A minibinder against the SET domain of SETD7

The surface covered by the binder lay on the SET domain of the histone-lysine N-methyltransferase SETD7 from Halocynthia roretzi. It was built mostly of strands and loops, with aromatic and aliphatic side chains set among polar groups. The binder had 68 residues and three helices.

Target sequence: ELVYAAPSKIPNAGEGLYAKCDVDQDTVMAFYNGVRLKQDEVENRDWSQNSNTISLTDDIAIDVPEEYVSTDNYCASLGHKVNHSFDPNCRYDIYQHPRFGFIKCVRTIRGVSEGDELTVHYT

Starting binder: QSDAAISRLFEQEFKSNAKLLLAKPGIPKGTKKAVEIALKNADKFFNAPPSEEPPESFQDIFVLLFNQ

A model of the two together, with the target as the first chain:
């Protein structure tokens, strides 16, 4: 694994995601796995349920159920622990796995050093 | 970073999640068996040729991890 979760350096952000080692630009660091839902289901439910919901395609979203967001209850992956920054070192991206299809991931957009907090610009 | 390295990283997250799920109290007996089988077959799942469909037990693991 290339990442670990720990308290964020960002005020009031809770947990964040950190690099375990030095990595180059364009490195896949973590995955945003979760329950796949139709986009219209996400749009039609209470907004408070969507704190850890992200688009995969025009038709499909990925959601991490609230009870599994904490690393004390960890169940899938760590991509949902990445916090927002306006000066990010990562982006969300899609990895096309040869057997499993499209997988949402966190990929570096520049070199990152061991112990750096990983961030993305939320859109 | 190669496709092989990315696939290994994805496999490592799967194995960690499966072990965490197996450690939870109160997991249904059928669910526990399905997860144990998927964990034992993980190398086959991730090393199969790209043209092969994922086994049903692997898809069951994603459903079990997120649709409880």
């Amino acid at each position: 694994e290339l990442v670990y979760a720990a308290p964020s350096k960002i005020p009031n952000a809770g947990e964040g995601l950190y690099a375990k080692c030095d990595v180059d630009q364009d490195t896949v660091m973590a995955f945003y796995n979760g329950v796949r839902l139709k986009q219209d289901e996400v749009e039609n439910r209470d907004w408070s349920q969507n704190s850890n919901t992200i688009s995969l395609t025009d038709d499909i979203a990925i959601d991490v159920p609230e009870e599994y967001v904490s690393t004390d209850n960890y169940c899938a992956s760590l991509g949902h622990k990445v916090n927002h920054s306006f000066d990010p070192n990562c982006r969300y991206d899609i990895y096309q796995h040869p057997r499993f299809g499209f997988i949402k991931c966190v990929r570096t957009i520049r070199g990152v050093s061991e112990g750096d907090e990983l961030t993305v610009h939320y859109t | 970073q190669s496709d092989a390295a990315i696939s290994r990283l994805f496999e490592q997250e799967f194995k960690s999640n499966a072990k965490l799920l197996l450690a939870k109290p109160g997991i249904p007996k059928g669910t526990k068996k399905a997860v144990e089988i998927a964990l034992k077959n993980a190398d086959k799942f991730f090393n199969a040729p790209p043209s092969e469909e994922p086994p049903e037990s692997f898809q069951d693991i994603f459903v079990l991890l997120f649709n409880q």

All structures and outcomes described here came from model predictions, and none from experiment. At each step a script mutated the incumbent, the best design so far.

At the outset, the binder's first helix laid I6, L9 and F10 across target F31 and its neighbors. The second helix and the following loop met target P98, R99 and F100, and the third helix reached from target F100 to N33 and A76.

The first step, F45E/V63D, left predicted affinity about the same, and the starting design was kept. In the second helix, E45 retained the backbone hydrogen bond to target R99 and added a salt bridge to it, but binder F10 lost contact with target F100, possibly offsetting the gain. Binder position 63 had no steady partner before or after.

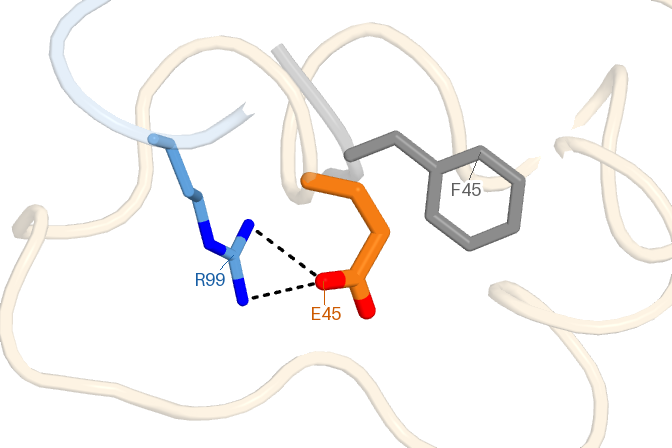
F45E beside target R99, with the old side chain in gray, the new in orange and the target in blue. Only one of the repeated predictions is pictured each time, with dashes for its possible hydrogen bonds; a bond that most other predictions lack is treated as absent in the text.

With F10K/F45D, computed binding went down sharply. The variant could not be placed reliably, so its contacts were unknown. Binder F10 had rested against target F31, F100 and I103, and burying a charged lysine there would probably be costly, although D45 may have contributed.

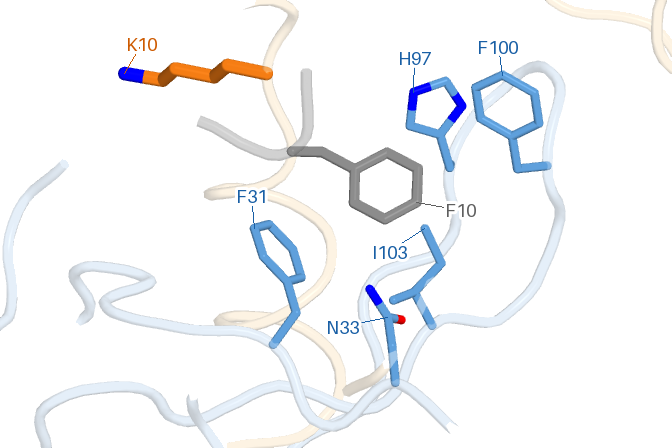
F10K laid onto the earlier pose, among target F31, F100 and I103.

L20M/F66T made no appreciable difference by the score and was not retained. Binder position 20 let go of target Y74. In the third helix, F66 had covered target N33, G34 and A76, whereas T66 touched target Y68 and formed a backbone hydrogen bond to it. Binder F62 took up target A76, perhaps compensating.

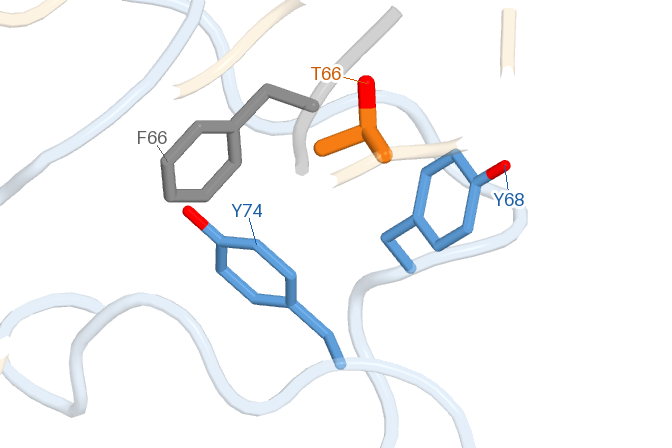
F66T near target Y68 and Y74, with the old binder laid onto the new pose.

I6F/P55E was computed to be highly unfavorable, and gave no dependable pose. Binder I6 had fitted against target V28, F31 and Y95, where a rigid ring may have been too large. The loop residue P55 had only grazed target R99, but losing proline could also have loosened the binder.

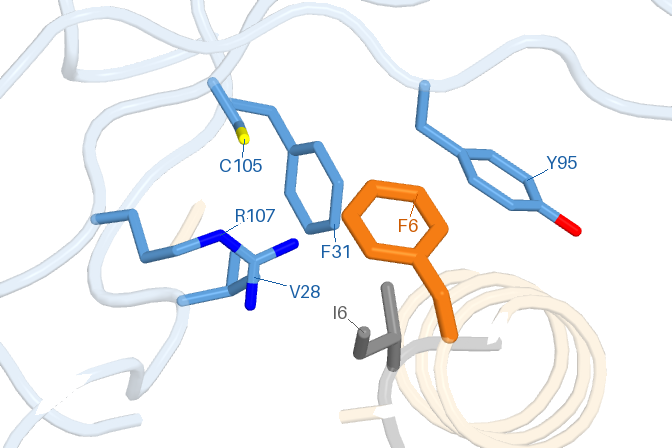
I6F with target V28, F31 and Y95.

Predicted affinity increased with S7N/F10L/F45E, which became the incumbent. N7 preserved serine's hydrogen bond to target H97. L10 stayed against target F31 and I103 while exchanging F100 for H97, and E45 again paired with the positive charge of target R99. Binder F66 and Q68 also gained main-chain hydrogen bonds with target G34. Since F45E had brought no gain alongside V63D, the first-helix mutations plausibly mattered, though neither was tested alone.

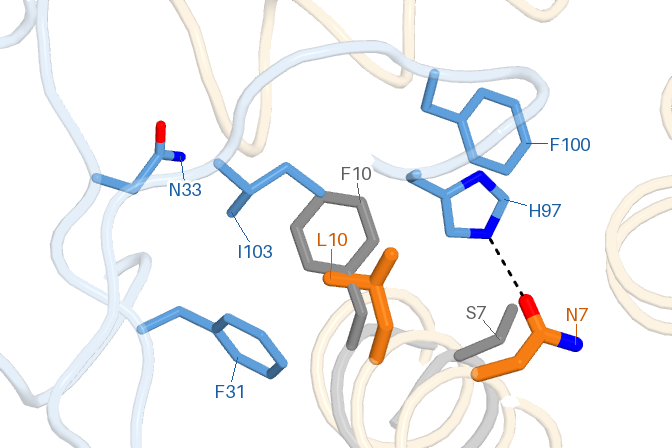
F10L and S7N with target F31, H97 and I103.

The modelled interaction got weaker with L10F/Q59H. The restored phenylalanine traded target H97 for F100, and binder position 59 lost its faint contact with that same F100. Hydrogen bonds to target G34 and Y95 disappeared, although binder E13 gained one to target N33. This suggested that the smaller leucine fitted better, with the caveat that H59 could share the blame.

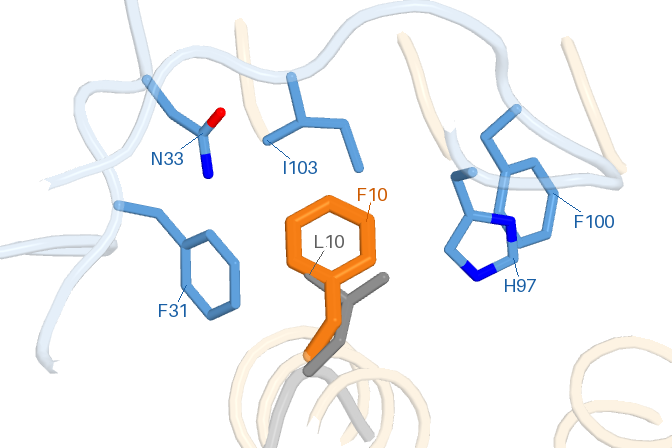
L10F with target F31, H97, F100 and I103.

Q1W/F62Y was far inferior by the score, with no trustworthy placement on the target. The binder's terminal Q1 had lain against target T27 and V28 and hydrogen-bonded to the V28 backbone, while binder F62 had touched target F100. Either replacing the slender amide or adding a hydroxyl at a nonpolar contact could have been responsible.

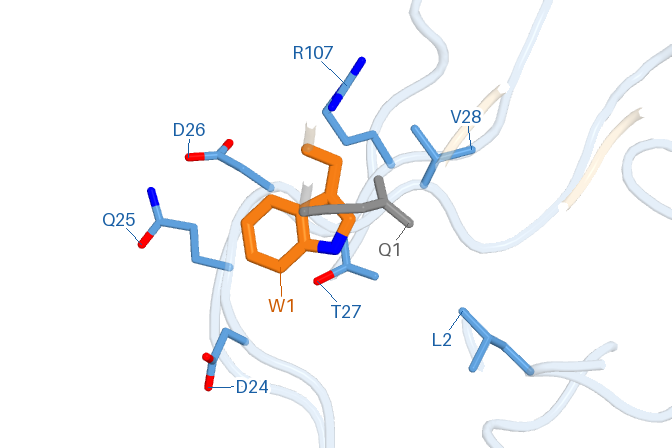
Q1W near target D26, T27 and V28.

After the loop mutations K24V/P25L, computed binding went down. Binder position 24 moved from target Y74 to V35, and position 25 still had no steady partner. The pose shifted, gaining some contacts but separating binder P54 and F58 from target F100 and breaking the backbone hydrogen bond from binder E52 to target R99. The losses apparently outweighed the gains.

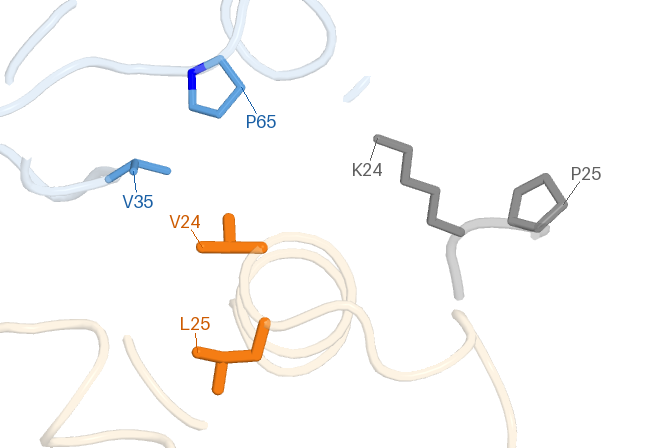
K24V and P25L near target V35 and P65, with the old binder laid onto the new pose.

I6Y/L65I/F66R greatly decreased predicted affinity and left the pose uncertain. Binder I6 had touched target V28 and Y95, while L65 and F66 had held target N33 through backbone hydrogen bonds. Both aromatic replacements of I6 had now accompanied large losses, consistent with limited room, although neither came alone.

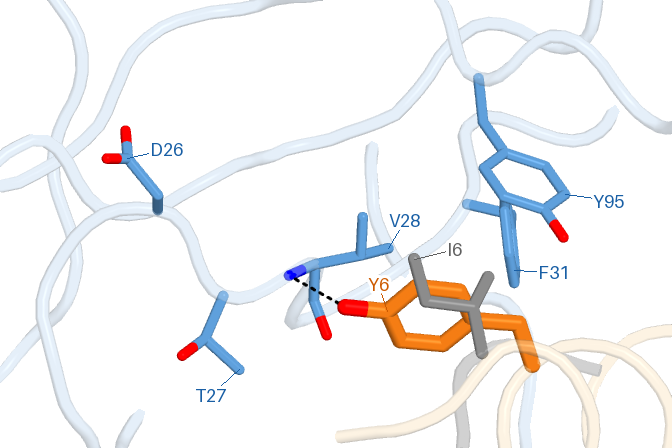
I6Y with target V28, F31 and Y95.

Q12M/F46Q made the modelled interaction much weaker, and no reliable complex emerged. Methionine lacked the amide of binder Q12, which had hydrogen-bonded to the backbone of target E1. In the second helix, glutamine removed a ring that had leaned on target F100. The two effects could not be separated.

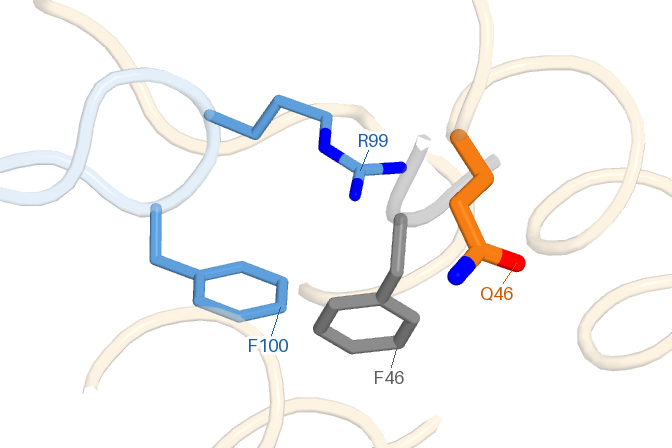
F46Q beside target R99 and F100.

The step Q1L/L21M was computed to be strongly unfavorable, again without a credible pose. Binder L21 had only brushed target Y74, so suspicion fell on position 1. Leucine, like tryptophan before it, probably could not reproduce glutamine's hydrogen bond to the backbone of target V28.

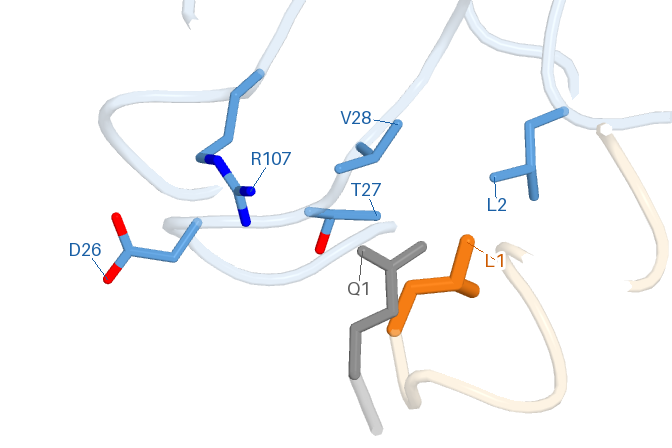
Q1L near target L2, T27 and V28.

With Q59M/V63D, computed binding went up, and both third-helix mutations were carried forward. Where Q59 had scarcely reached target F100, M59 settled against it, as suits a flexible, nonpolar side chain beside a ring. Binder F62 also gained target I103, although binder Q68 lost its bond to target G34. D63 made no steady contact, leaving methionine the likelier cause.

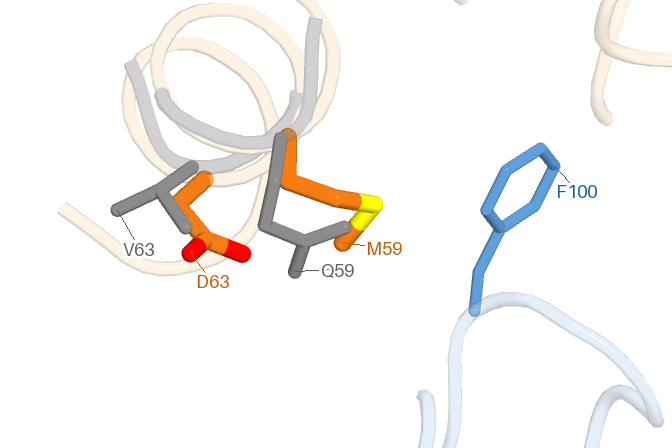
Q59M and V63D with target F100.

K24N/P54Y proved inferior by the score. Binder position 24 remained at the fringe of the interface. The loop residue P54 had nestled against target R99 and F100, whereas tyrosine only skimmed R99, and contacts with target Y74 and I103 were lost elsewhere. Proline's compact ring may have held this loop in a suitable shape.

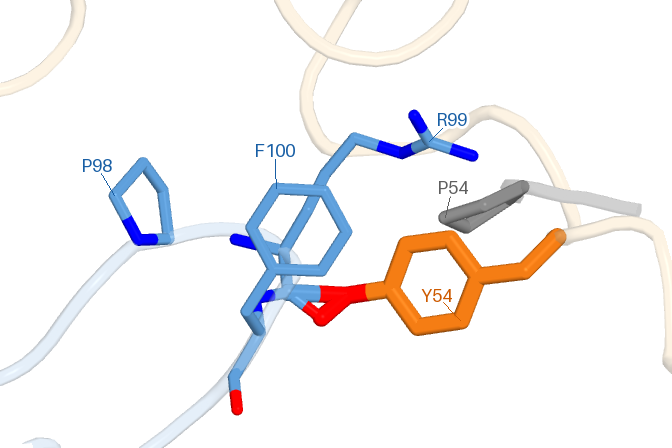
P54Y beside target P98, R99 and F100.

Predicted affinity decreased with A5E/A42W. These positions, in the binder's first and second helices, had no steady target contact before or after, and binder N17 even regained target A76. The contacts did not explain the result.

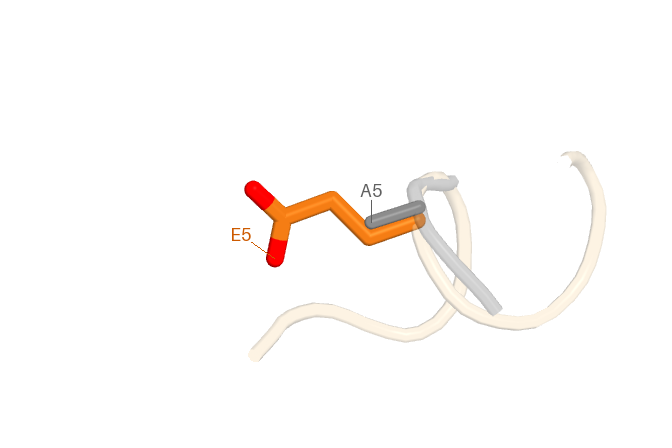
A5E, with no target residue close enough to be drawn.

The modelled interaction got stronger with L20A/K24F, which replaced the incumbent. A20 gave up leucine's contact with target Y74, and F24 found no steady partner where lysine had grazed target Y68 and N73. The pose shifted: binder E13 gained a hydrogen bond to the backbone of target F31, binder F66 came against that same residue, and contacts with target C75 and R36 lapsed. The benefit therefore seemed indirect, and could not be assigned to either mutation.

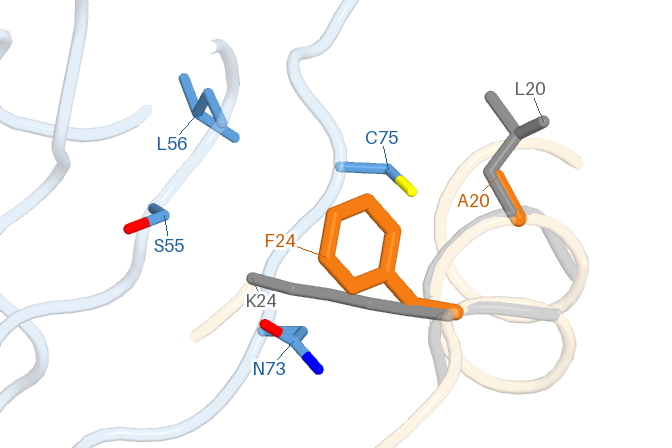
K24F and L20A with target S55, L56, N73 and C75, the old binder laid onto the new pose.

L21W/M59W was computed to be unfavorable. Binder position 21 still lacked a steady contact, W59 touched target F100 as methionine had, and binder F24 picked up target Y68. The contacts offered no clear reason, though tryptophan's bulk may have fitted less well at either site.

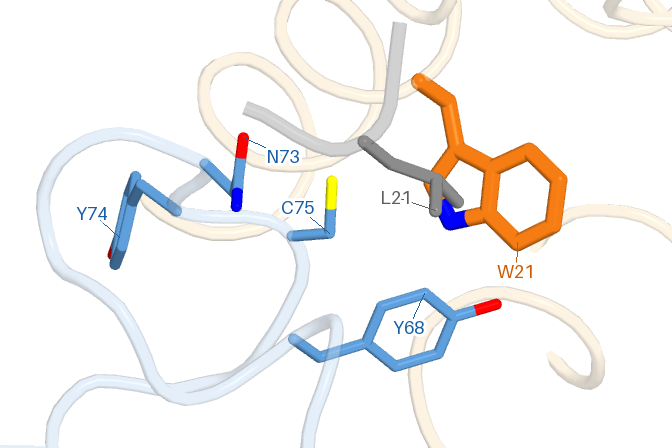
L21W with target Y68, N73, Y74 and C75.

The best design overall thus carried S7N/F10L/L20A/K24F/F45E/Q59M/V63D. It was far superior to the start by the score, and its interface was predicted with confidence.

Final binder: QSDAAINRLLEQEFKSNAKALLAFPGIPKGTKKAVEIALKNADKEFNAPPSEEPPESFMDIFDLLFNQ

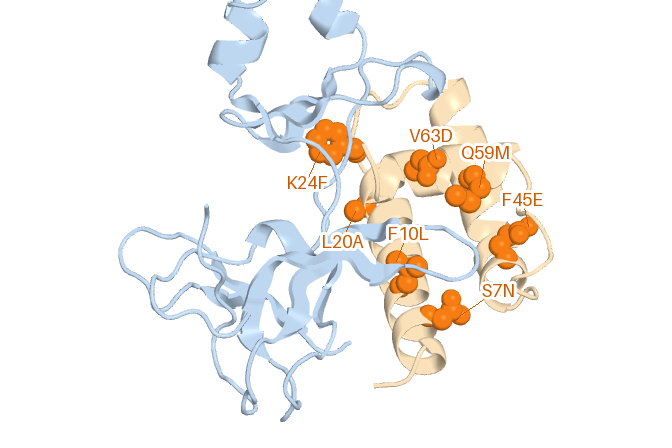
The final complex, with the target in pale blue, the binder in pale orange and side chains that differ from the start as orange spheres.

Taken together, the predictions favored a binder that covered two nonpolar patches. On the target strands bearing V28, F31, Y95 and I103, they favored aliphatic side chains at binder positions 6, 9 and 10, supported by phenylalanines at 62 and 66. Around target F100, they favored a hydrophobic collar of binder F46, P54, F58, M59 and F62. Polar groups lined the edges: binder Q1, Q12 and E13 bonded to the target backbone, binder D3 and N7 to target Y95 and H97, and binder E45 paired with target R99. Contact with target Y74 appeared dispensable.

The changes to avoid, each inferred from combined mutations, were aromatic rings at binder position 6, charge at 10, hydrophobic replacements for Q1, and the loss of F46 or P54. Tryptophan accompanied lower predicted affinity wherever it was tried.